# A nanobody against archaemetzincin

A proline at the start of a helix, flanked by two acidic residues, marks this site on archaemetzincin from Methanopyrus. The binder is a nanobody of 113 residues. None of its variants has been made or assayed, so all structures and binding effects here are predictions.

Target sequence: MKLCLVAFDGRIPMLSSIVDRFEEHVSEYLGEVKVKKKRAKLPEHAYSKVRGQYLARALLDTLRGMKGEYDRVLGLTSEDLYAPGLNFVFGQARCPGREAVVSVARLLDPDPELYLERVVKELTHELGHTFGLGHCPDRNCVMSFSSSLLEVDRKSPNFCRRCTELLQRNLKRGG

Starting nanobody: QVQLQESGGGLVQAGGSLRLSCAASGNISSFNYIGWYRQAPGKEREFVAAILRDGDISYADSVKGRFTISRDNAKNTVYLQMNSLKPEDTAVYYCASEGRKYWGQGTQVTVSS

Structure prediction before any mutation:
Amino acid sequence: MKLCLVAFDGRIPMLSSIVDRFEEHVSEYLGEVKVKKKRAKLPEHAYSKVRGQYLARALLDTLRGMKGEYDRVLGLTSEDLYAPGLNFVFGQARCPGREAVVSVARLLDPDPELYLERVVKELTHELGHTFGLGHCPDRNCVMSFSSSLLEVDRKSPNFCRRCTELLQRNLKRGG
Amino acid sequence: QVQLQESGGGLVQAGGSLRLSCAASGNISSFNYIGWYRQAPGKEREFVAAILRDGDISYADSVKGRFTISRDNAKNTVYLQMNSLKPEDTAVYYCASEGRKYWGQGTQVTVSS
Repeated sequence: MKLCLVAFDGRIPMLSSIVDRFEEHVSEYLGEVKVKKKRAKLPEHAYSKVRGQYLARALLDTLRGMKGEYDRVLGLTSEDLYAPGLNFVFGQARCPGREAVVSVARLLDPDPELYLERVVKELTHELGHTFGLGHCPDRNCVMSFSSSLLEVDRKSPNFCRRCTELLQRNLKRGG
Repeated sequence: QVQLQESGGGLVQAGGSLRLSCAASGNISSFNYIGWYRQAPGKEREFVAAILRDGDISYADSVKGRFTISRDNAKNTVYLQMNSLKPEDTAVYYCASEGRKYWGQGTQVTVSS
């Protein structure tokens, strides 16, 4: 499994720790994982001055244009994101698809371990969408829908048994 | 299996200093995370300071500028230098590692006015 992690800016706290913990975590489900780090520019046209936010889909479109033979491309940004009809999103992904993006803007905490846990959960959640997983009704599953930090903090970083079985089935179908 | 042991607590007057030590079993250079937490009577445990494997350091706002975390890989020890102590710093101080999975027994710090 070849993953590309793309930093959209240089202000993402503890990026190396995020990458290492995410790689270790998802290798439990995906088998051998190779992560390559790259950078990309934020799409200037997608910034809403009124909101102070970037449109999440525009970041996904930027990642689609990235060259290379990657099974998945995951973007990280320190900028806040929105989607139409929502005040903000923690992330967005193609479902199924190749691209996902996560914003750390609303995940920050003075305790670095809590911050890292949050980011790994959101990256794992969006990665699950790229394999075609929807939201899970099990609130402890990483695929459960979260609209607040409280909900992010309450869920496990792990796929539940059902979501693990779906993930493994979708991996056998070639993704 | 990780064992952590804190030392260096005690009674000190406000404005004074203490240095806490957290001795670890095993090689601390391989730990992803070592942090200090504290718990005052009747309060929840709160984050104080942390050092990550790559050397990144974080502090709670209440201790910034007064406390300094450091490590000595040769001694397998992490230190918390606490300066300009206030009565509000009175608590049991704990070190934790590996995603807050392993905890020491704690060391009491008492700051008298």

Numbering runs sequentially along each chain and follows no antibody scheme. In the starting model, that proline, target Pro112, is surrounded by binder Tyr33, Phe47, Ala50, Leu52 and Ser58. Its neighbours Asp111 and Glu113 make polar contacts with the nanobody. Each variant is built on the baseline, the best design so far, and compared with it.

## CDR2 around the proline

Binder Ala50 rests against target Pro112. Would you expect A50K to help the nanobody engage? No, it is predicted to hinder engagement. The model finds no reliable binding arrangement, perhaps because a long, charged lysine cannot fit where a methyl group meets the proline ring.

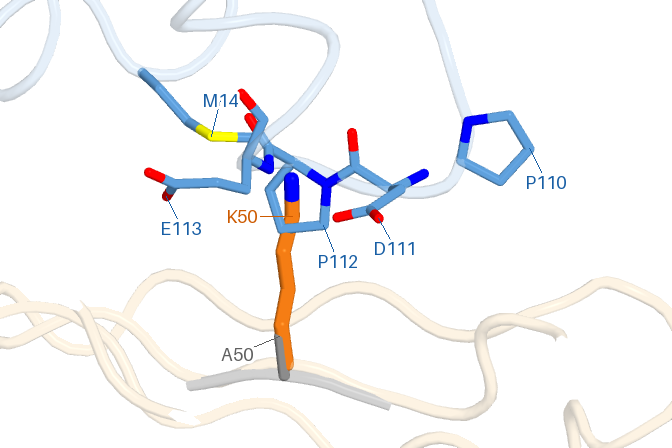
A50K laid onto the earlier pose, with the old side chain gray, the new one orange, and target residues including Asp111, Pro112 and Glu113 blue. Dashes in these pictures mark polar contacts in a single prediction; the text counts only contacts that most of the models share.

Binder Ser58 also touches target Pro112. Is the S58I variant a stronger binder than the baseline? No, it is predicted to be weaker. Its placement is uncertain, though a branched, nonpolar side chain may crowd this edge of the interface.

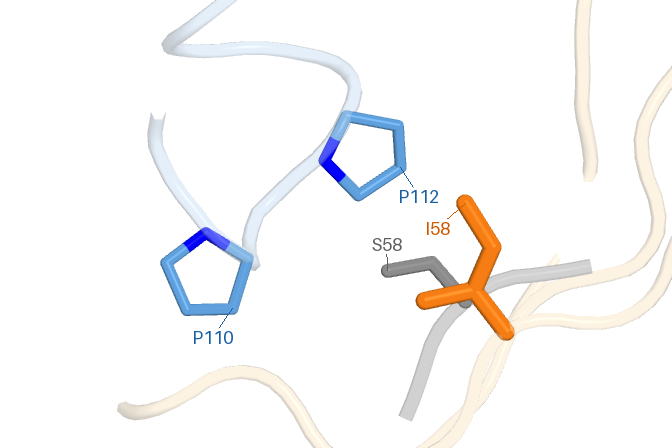
S58I beside target Pro110 and Pro112.

## CDR3 and the acidic patch

Binder Glu98 has no lasting contact with the target. Should we expect E98S to boost binding? Yes, a large boost is predicted, and this variant becomes the baseline. Ser98 only grazes target Arg21 and Glu113, but other contacts rearrange. Binder Asn32 meets target Ser17, and binder Tyr33 moves its hydrogen bond from Asp111 to Glu113. Binder Ser58 leaves Pro112, while binder Arg100 loses a salt bridge to Glu117. Removing a negative charge near Glu113 plausibly relieves repulsion.

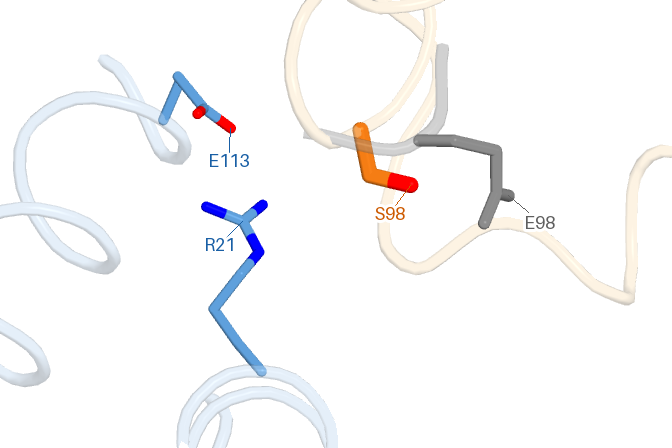
E98S near target Arg21 and Glu113, with the old binder laid onto the new pose.

Binder Arg100 forms a salt bridge with target Asp111 and lies against Glu113. What does R100E do to binding? Predicted binding is greatly reduced. No dependable complex emerges, probably because the mutation puts an acid among the target's acids.

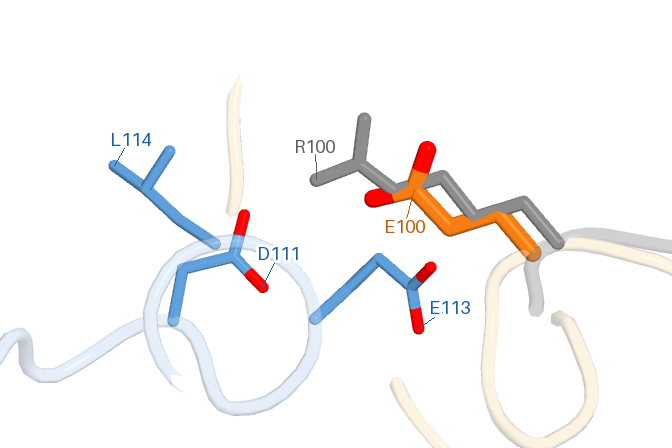
R100E laid onto the earlier pose, near target Asp111, Glu113 and Leu114.

Would you expect S98A, at the binder serine that brushes target Arg21 and Glu113, to help engagement? No, the model says it should hinder it. Ala98 keeps only the faint contact with Arg21. A hydroxyl may suit these polar surroundings better, but such light contacts explain little.

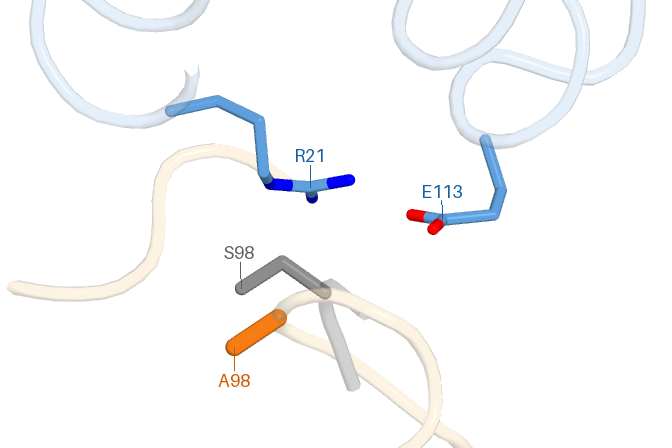
S98A beside target Arg21 and Glu113.

R100L replaces the binder arginine that contacts target Asp111 and Glu113 with an uncharged side chain. Is this variant stronger than the baseline? No, it is computed to be far weaker, and it cannot be placed with confidence. Leucine adds no repelling charge, so losing the positive charge seems costly in itself.

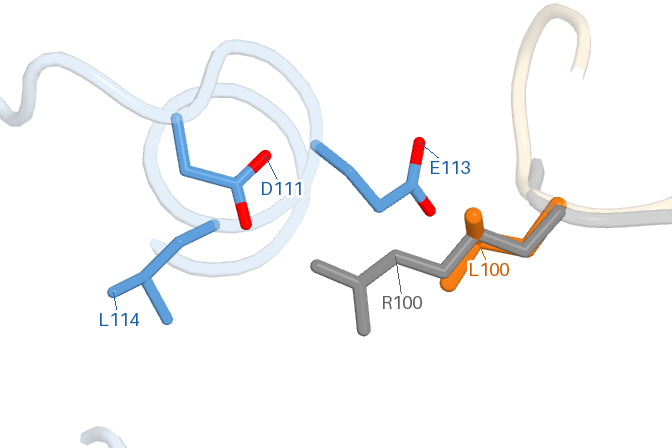
R100L laid onto the earlier pose, near target Asp111, Glu113 and Leu114.

## The rim and the proline's neighbours

In the baseline, binder Ser58 hydrogen-bonds to the backbone of target Pro110. Should we expect S58Y to boost binding? No, a steep decline is predicted. Tyr58 reaches target Met14 and Pro112, and the nanobody shifts. Binder Arg100 gains contact with Leu114 and a salt bridge to Glu117, but binder Asn32 leaves Ser17, and Tyr33 loses its Pro112 packing and Glu113 hydrogen bond. The bulky ring apparently makes its contacts at the expense of better ones.

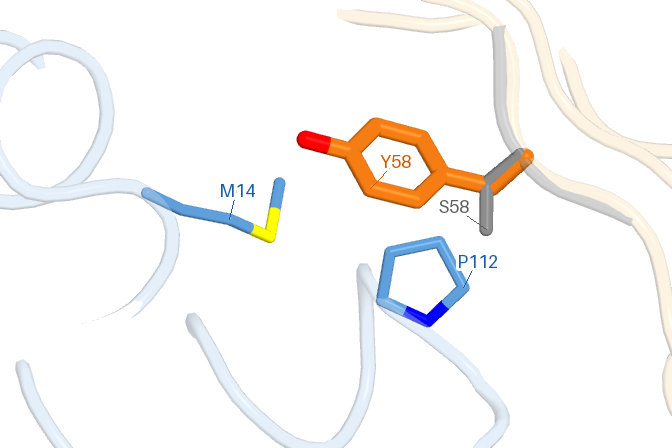
S58Y near target Met14 and Pro112, with the old binder laid onto the new pose.

Binder Asn32, in CDR1, touches and hydrogen-bonds to Ser17 on a target helix. How does N32H affect binding? Predicted binding is enhanced, and the mutation joins the baseline. His32 keeps the Ser17 contacts and extends to target Asp20 and Arg21, while binder Arg53 gains a hydrogen bond to Ser16. The ring probably helps by covering more of the helix while remaining polar.

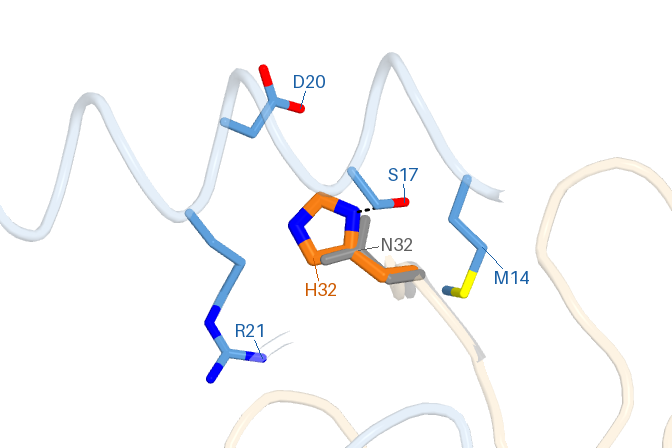
N32H with target Met14, Ser17, Asp20 and Arg21.

Binder Tyr33 lies over target Pro112 and Glu113 and hydrogen-bonds to the latter. Would you expect Y33F to help? No, modelled engagement seems unaffected, and the baseline keeps tyrosine. Phe33 covers both residues without the hydrogen bond, suggesting that the hydroxyl is dispensable.

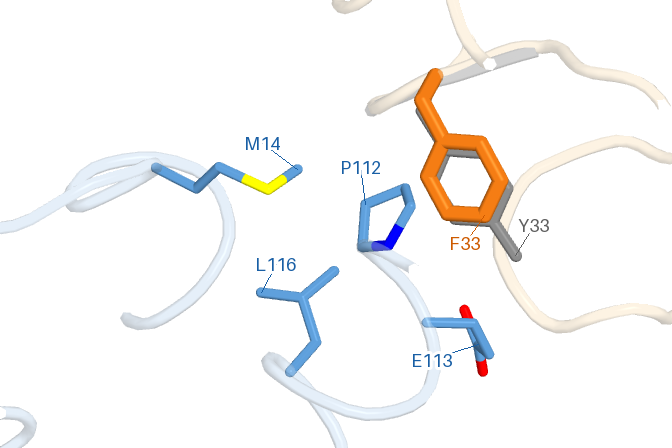
Y33F with target Met14, Pro112, Glu113 and Leu116.

A50M lengthens the binder side chain facing target Pro112 while keeping it nonpolar. Is this variant stronger than the baseline? No, it is predicted to be much weaker, with no trustworthy pose. Since both methionine and lysine do harm here, limited room is the likely cause.

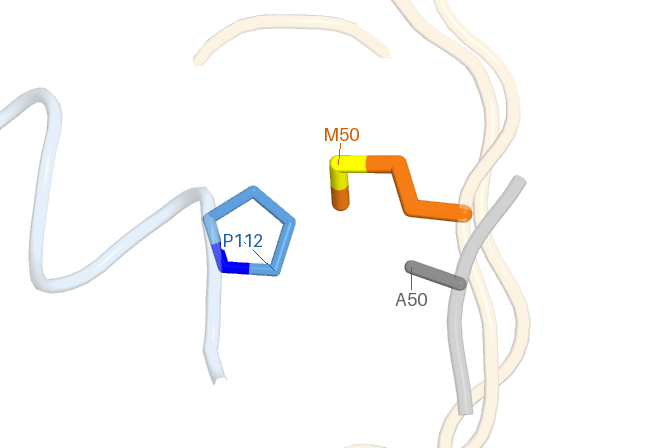
A50M beside target Pro112.

Y33A removes the binder ring covering target Pro112 and Glu113. Should we expect a boost? No, expect a sharp decline in computed binding. Ala33 still touches both residues, binder His32 gains Leu116, and Arg100 regains its Glu117 salt bridge, but the hydrogen bond from binder Arg53 to Ser16 disappears. Because phenylalanine is tolerated, the ring's broad surface appears to be what matters.

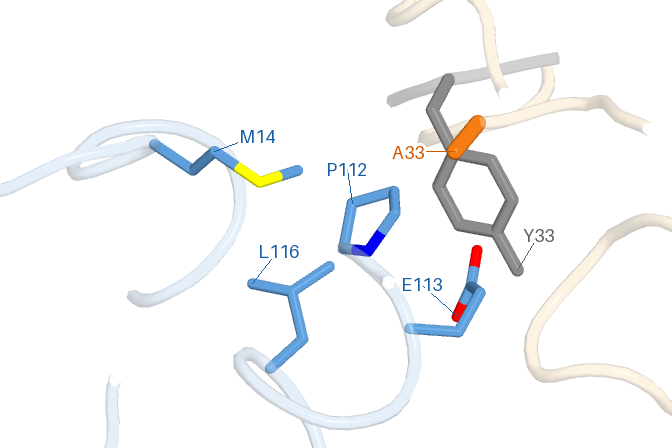
Y33A with target Met14, Pro112, Glu113 and Leu116.

S58G removes the binder hydroxyl bonded to the backbone of target Pro110. What is the consequence? Modelled binding is greatly reduced. Gly58 only skims Pro112, binder His32 loses Asp20, and binder Arg53 loses its bond to Ser16. Taken with isoleucine and tyrosine, this suggests that the position needs both compactness and a well-placed hydrogen bond.

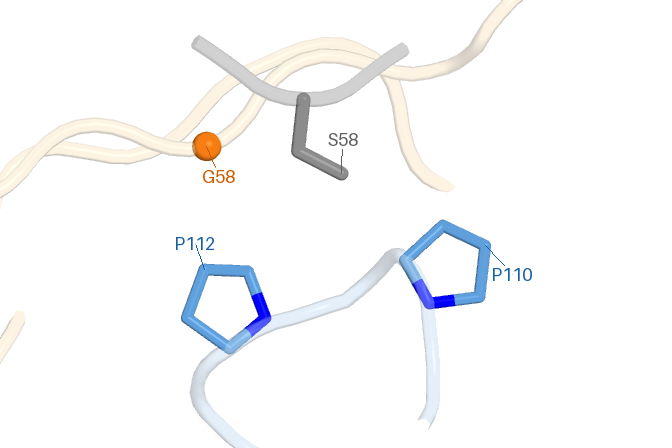
S58G beside target Pro110 and Pro112.

## The binder's arginines

Binder Arg100 still pairs with target Asp111 and leans on Glu113. Would you expect R100K to help engagement? No, it is predicted to make little difference, so arginine stays. Lys100 keeps the Glu113 contact without the salt bridge. Set against glutamate and leucine, this implies that positive charge near the acidic patch matters more than that particular pairing.

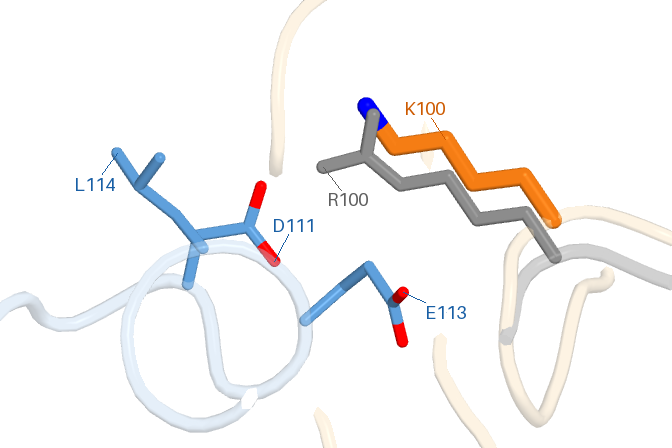
R100K with target Asp111, Glu113 and Leu114.

Binder Arg53, in CDR2, has a hydrogen bond to target Ser16 and a salt bridge to Asp20. Is the R53Q variant stronger than the baseline? No, it is predicted to be about equivalent and is not kept. Gln53 makes no persistent contact, so arginine's bonds may gain little over interactions with water.

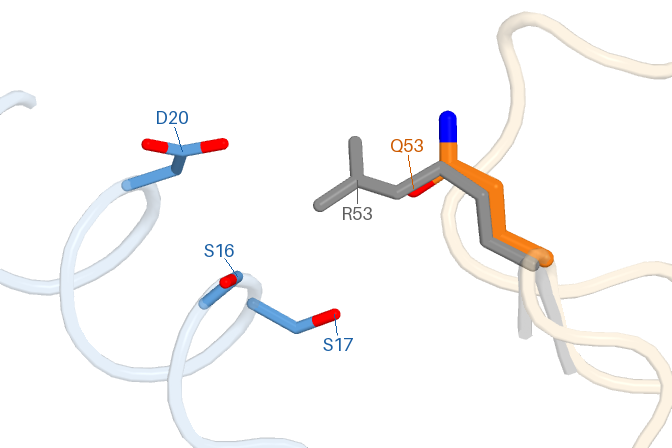
R53Q near target Ser16, Ser17 and Asp20.

## Across the CDR loops

In CDR1, binder His32 touches target Ser17, Asp20 and Arg21, and Tyr33 touches Pro112 and Glu113, while Phe31 and Ile34 have no stable target contact. What follows from combining F31L, H32D, Y33F and I34V? Predicted binding is enhanced, and all four mutations enter the baseline. Asp32 keeps only the Ser17 hydrogen bond, Phe33 retains the packing, and Leu31 and Val34 stay out of steady contact. Binder Ser58 now also packs against Pro110, while Arg53 lets go of Ser16 and Asp20. These contacts do not explain the gain, and no single mutation can be credited, Y33F having been neutral alone.

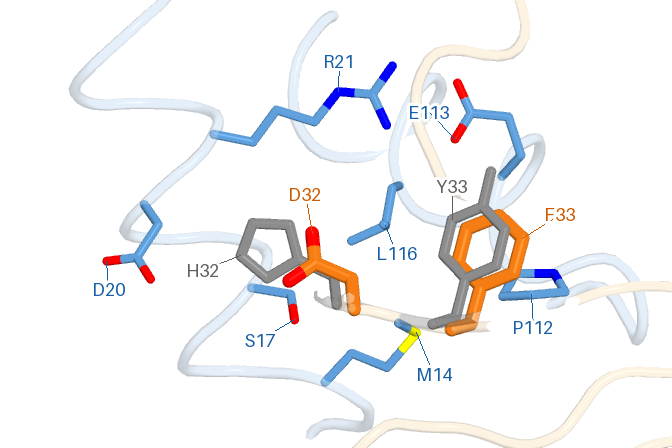
H32D and Y33F with target residues including Ser17, Asp20, Arg21, Pro112 and Glu113.

Binder Ile57, in CDR2, makes no consistent target contact. Would you expect I57T to help? No, predicted engagement is essentially unchanged, and isoleucine stays. Thr57 finds no partner either, which probably explains why the added polarity has so little effect.

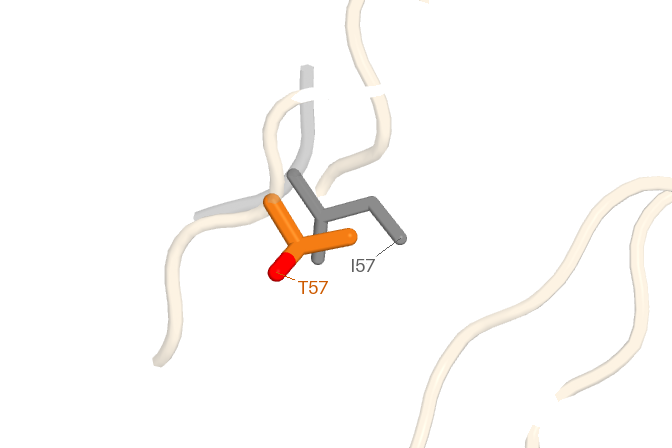
I57T, with no target residue close enough to be drawn.

Binder Asp32 hydrogen-bonds to target Ser17, Ala50 meets Pro112, Ser58 holds Pro110, and the Gly99 backbone bonds to Glu113. Is a variant carrying D32Q, A50W, S58G and G99K stronger than the baseline? No, it is predicted to be far weaker and is dropped. The model gives no credible complex. Earlier variants cast suspicion on bulk at position 50 and glycine at 58, but the four effects cannot be separated.

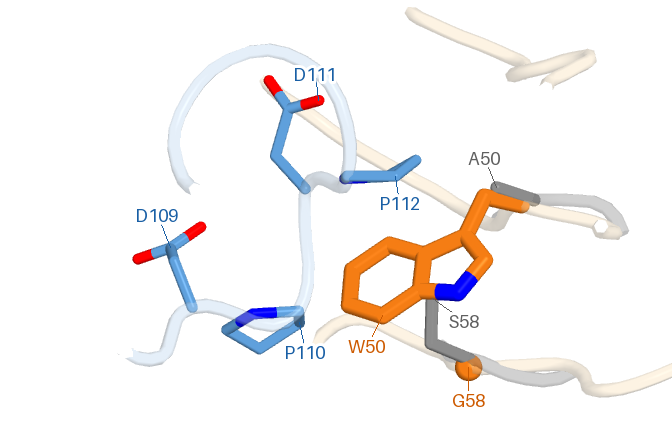
A50W and S58G laid onto the earlier pose, near target Asp109, Pro110, Asp111 and Pro112.

## The whole interface

The best design carries F31L, N32D, Y33F, I34V and E98S. It is predicted to bind far better than the starting nanobody, and its interface is modelled with confidence.

Final nanobody: QVQLQESGGGLVQAGGSLRLSCAASGNISSLDFVGWYRQAPGKEREFVAAILRDGDISYADSVKGRFTISRDNAKNTVYLQMNSLKPEDTAVYYCASSGRKYWGQGTQVTVSS

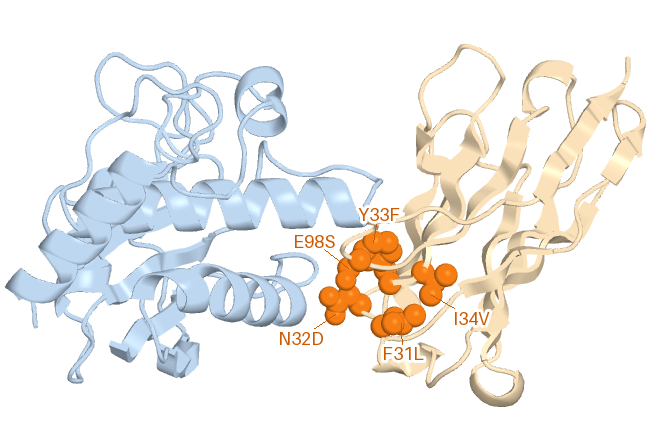
The final complex, with the target pale blue, the binder pale orange, and side chains that differ from the start as orange spheres.

The predictions favor a binder that fits closely around target Pro112, with an aromatic ring at position 33 and a small alanine at 50. Binder Phe47 and Leu52 complete that enclosure, while Tyr37 hydrogen-bonds to Asp111 and the Gly99 backbone to Glu113, although none of these four is varied alone.

Around this core, the models prefer serine at binder position 58 for the Pro110 backbone, arginine or lysine at 100 by the acidic patch, and a small, polar serine at 98. Position 32 accepts several polar side chains that hydrogen-bond to target Ser17. The changes they disfavor are bulk at 50 or 58, glycine at 58, loss of the ring at 33, glutamate at 98, and loss of the positive charge at 100.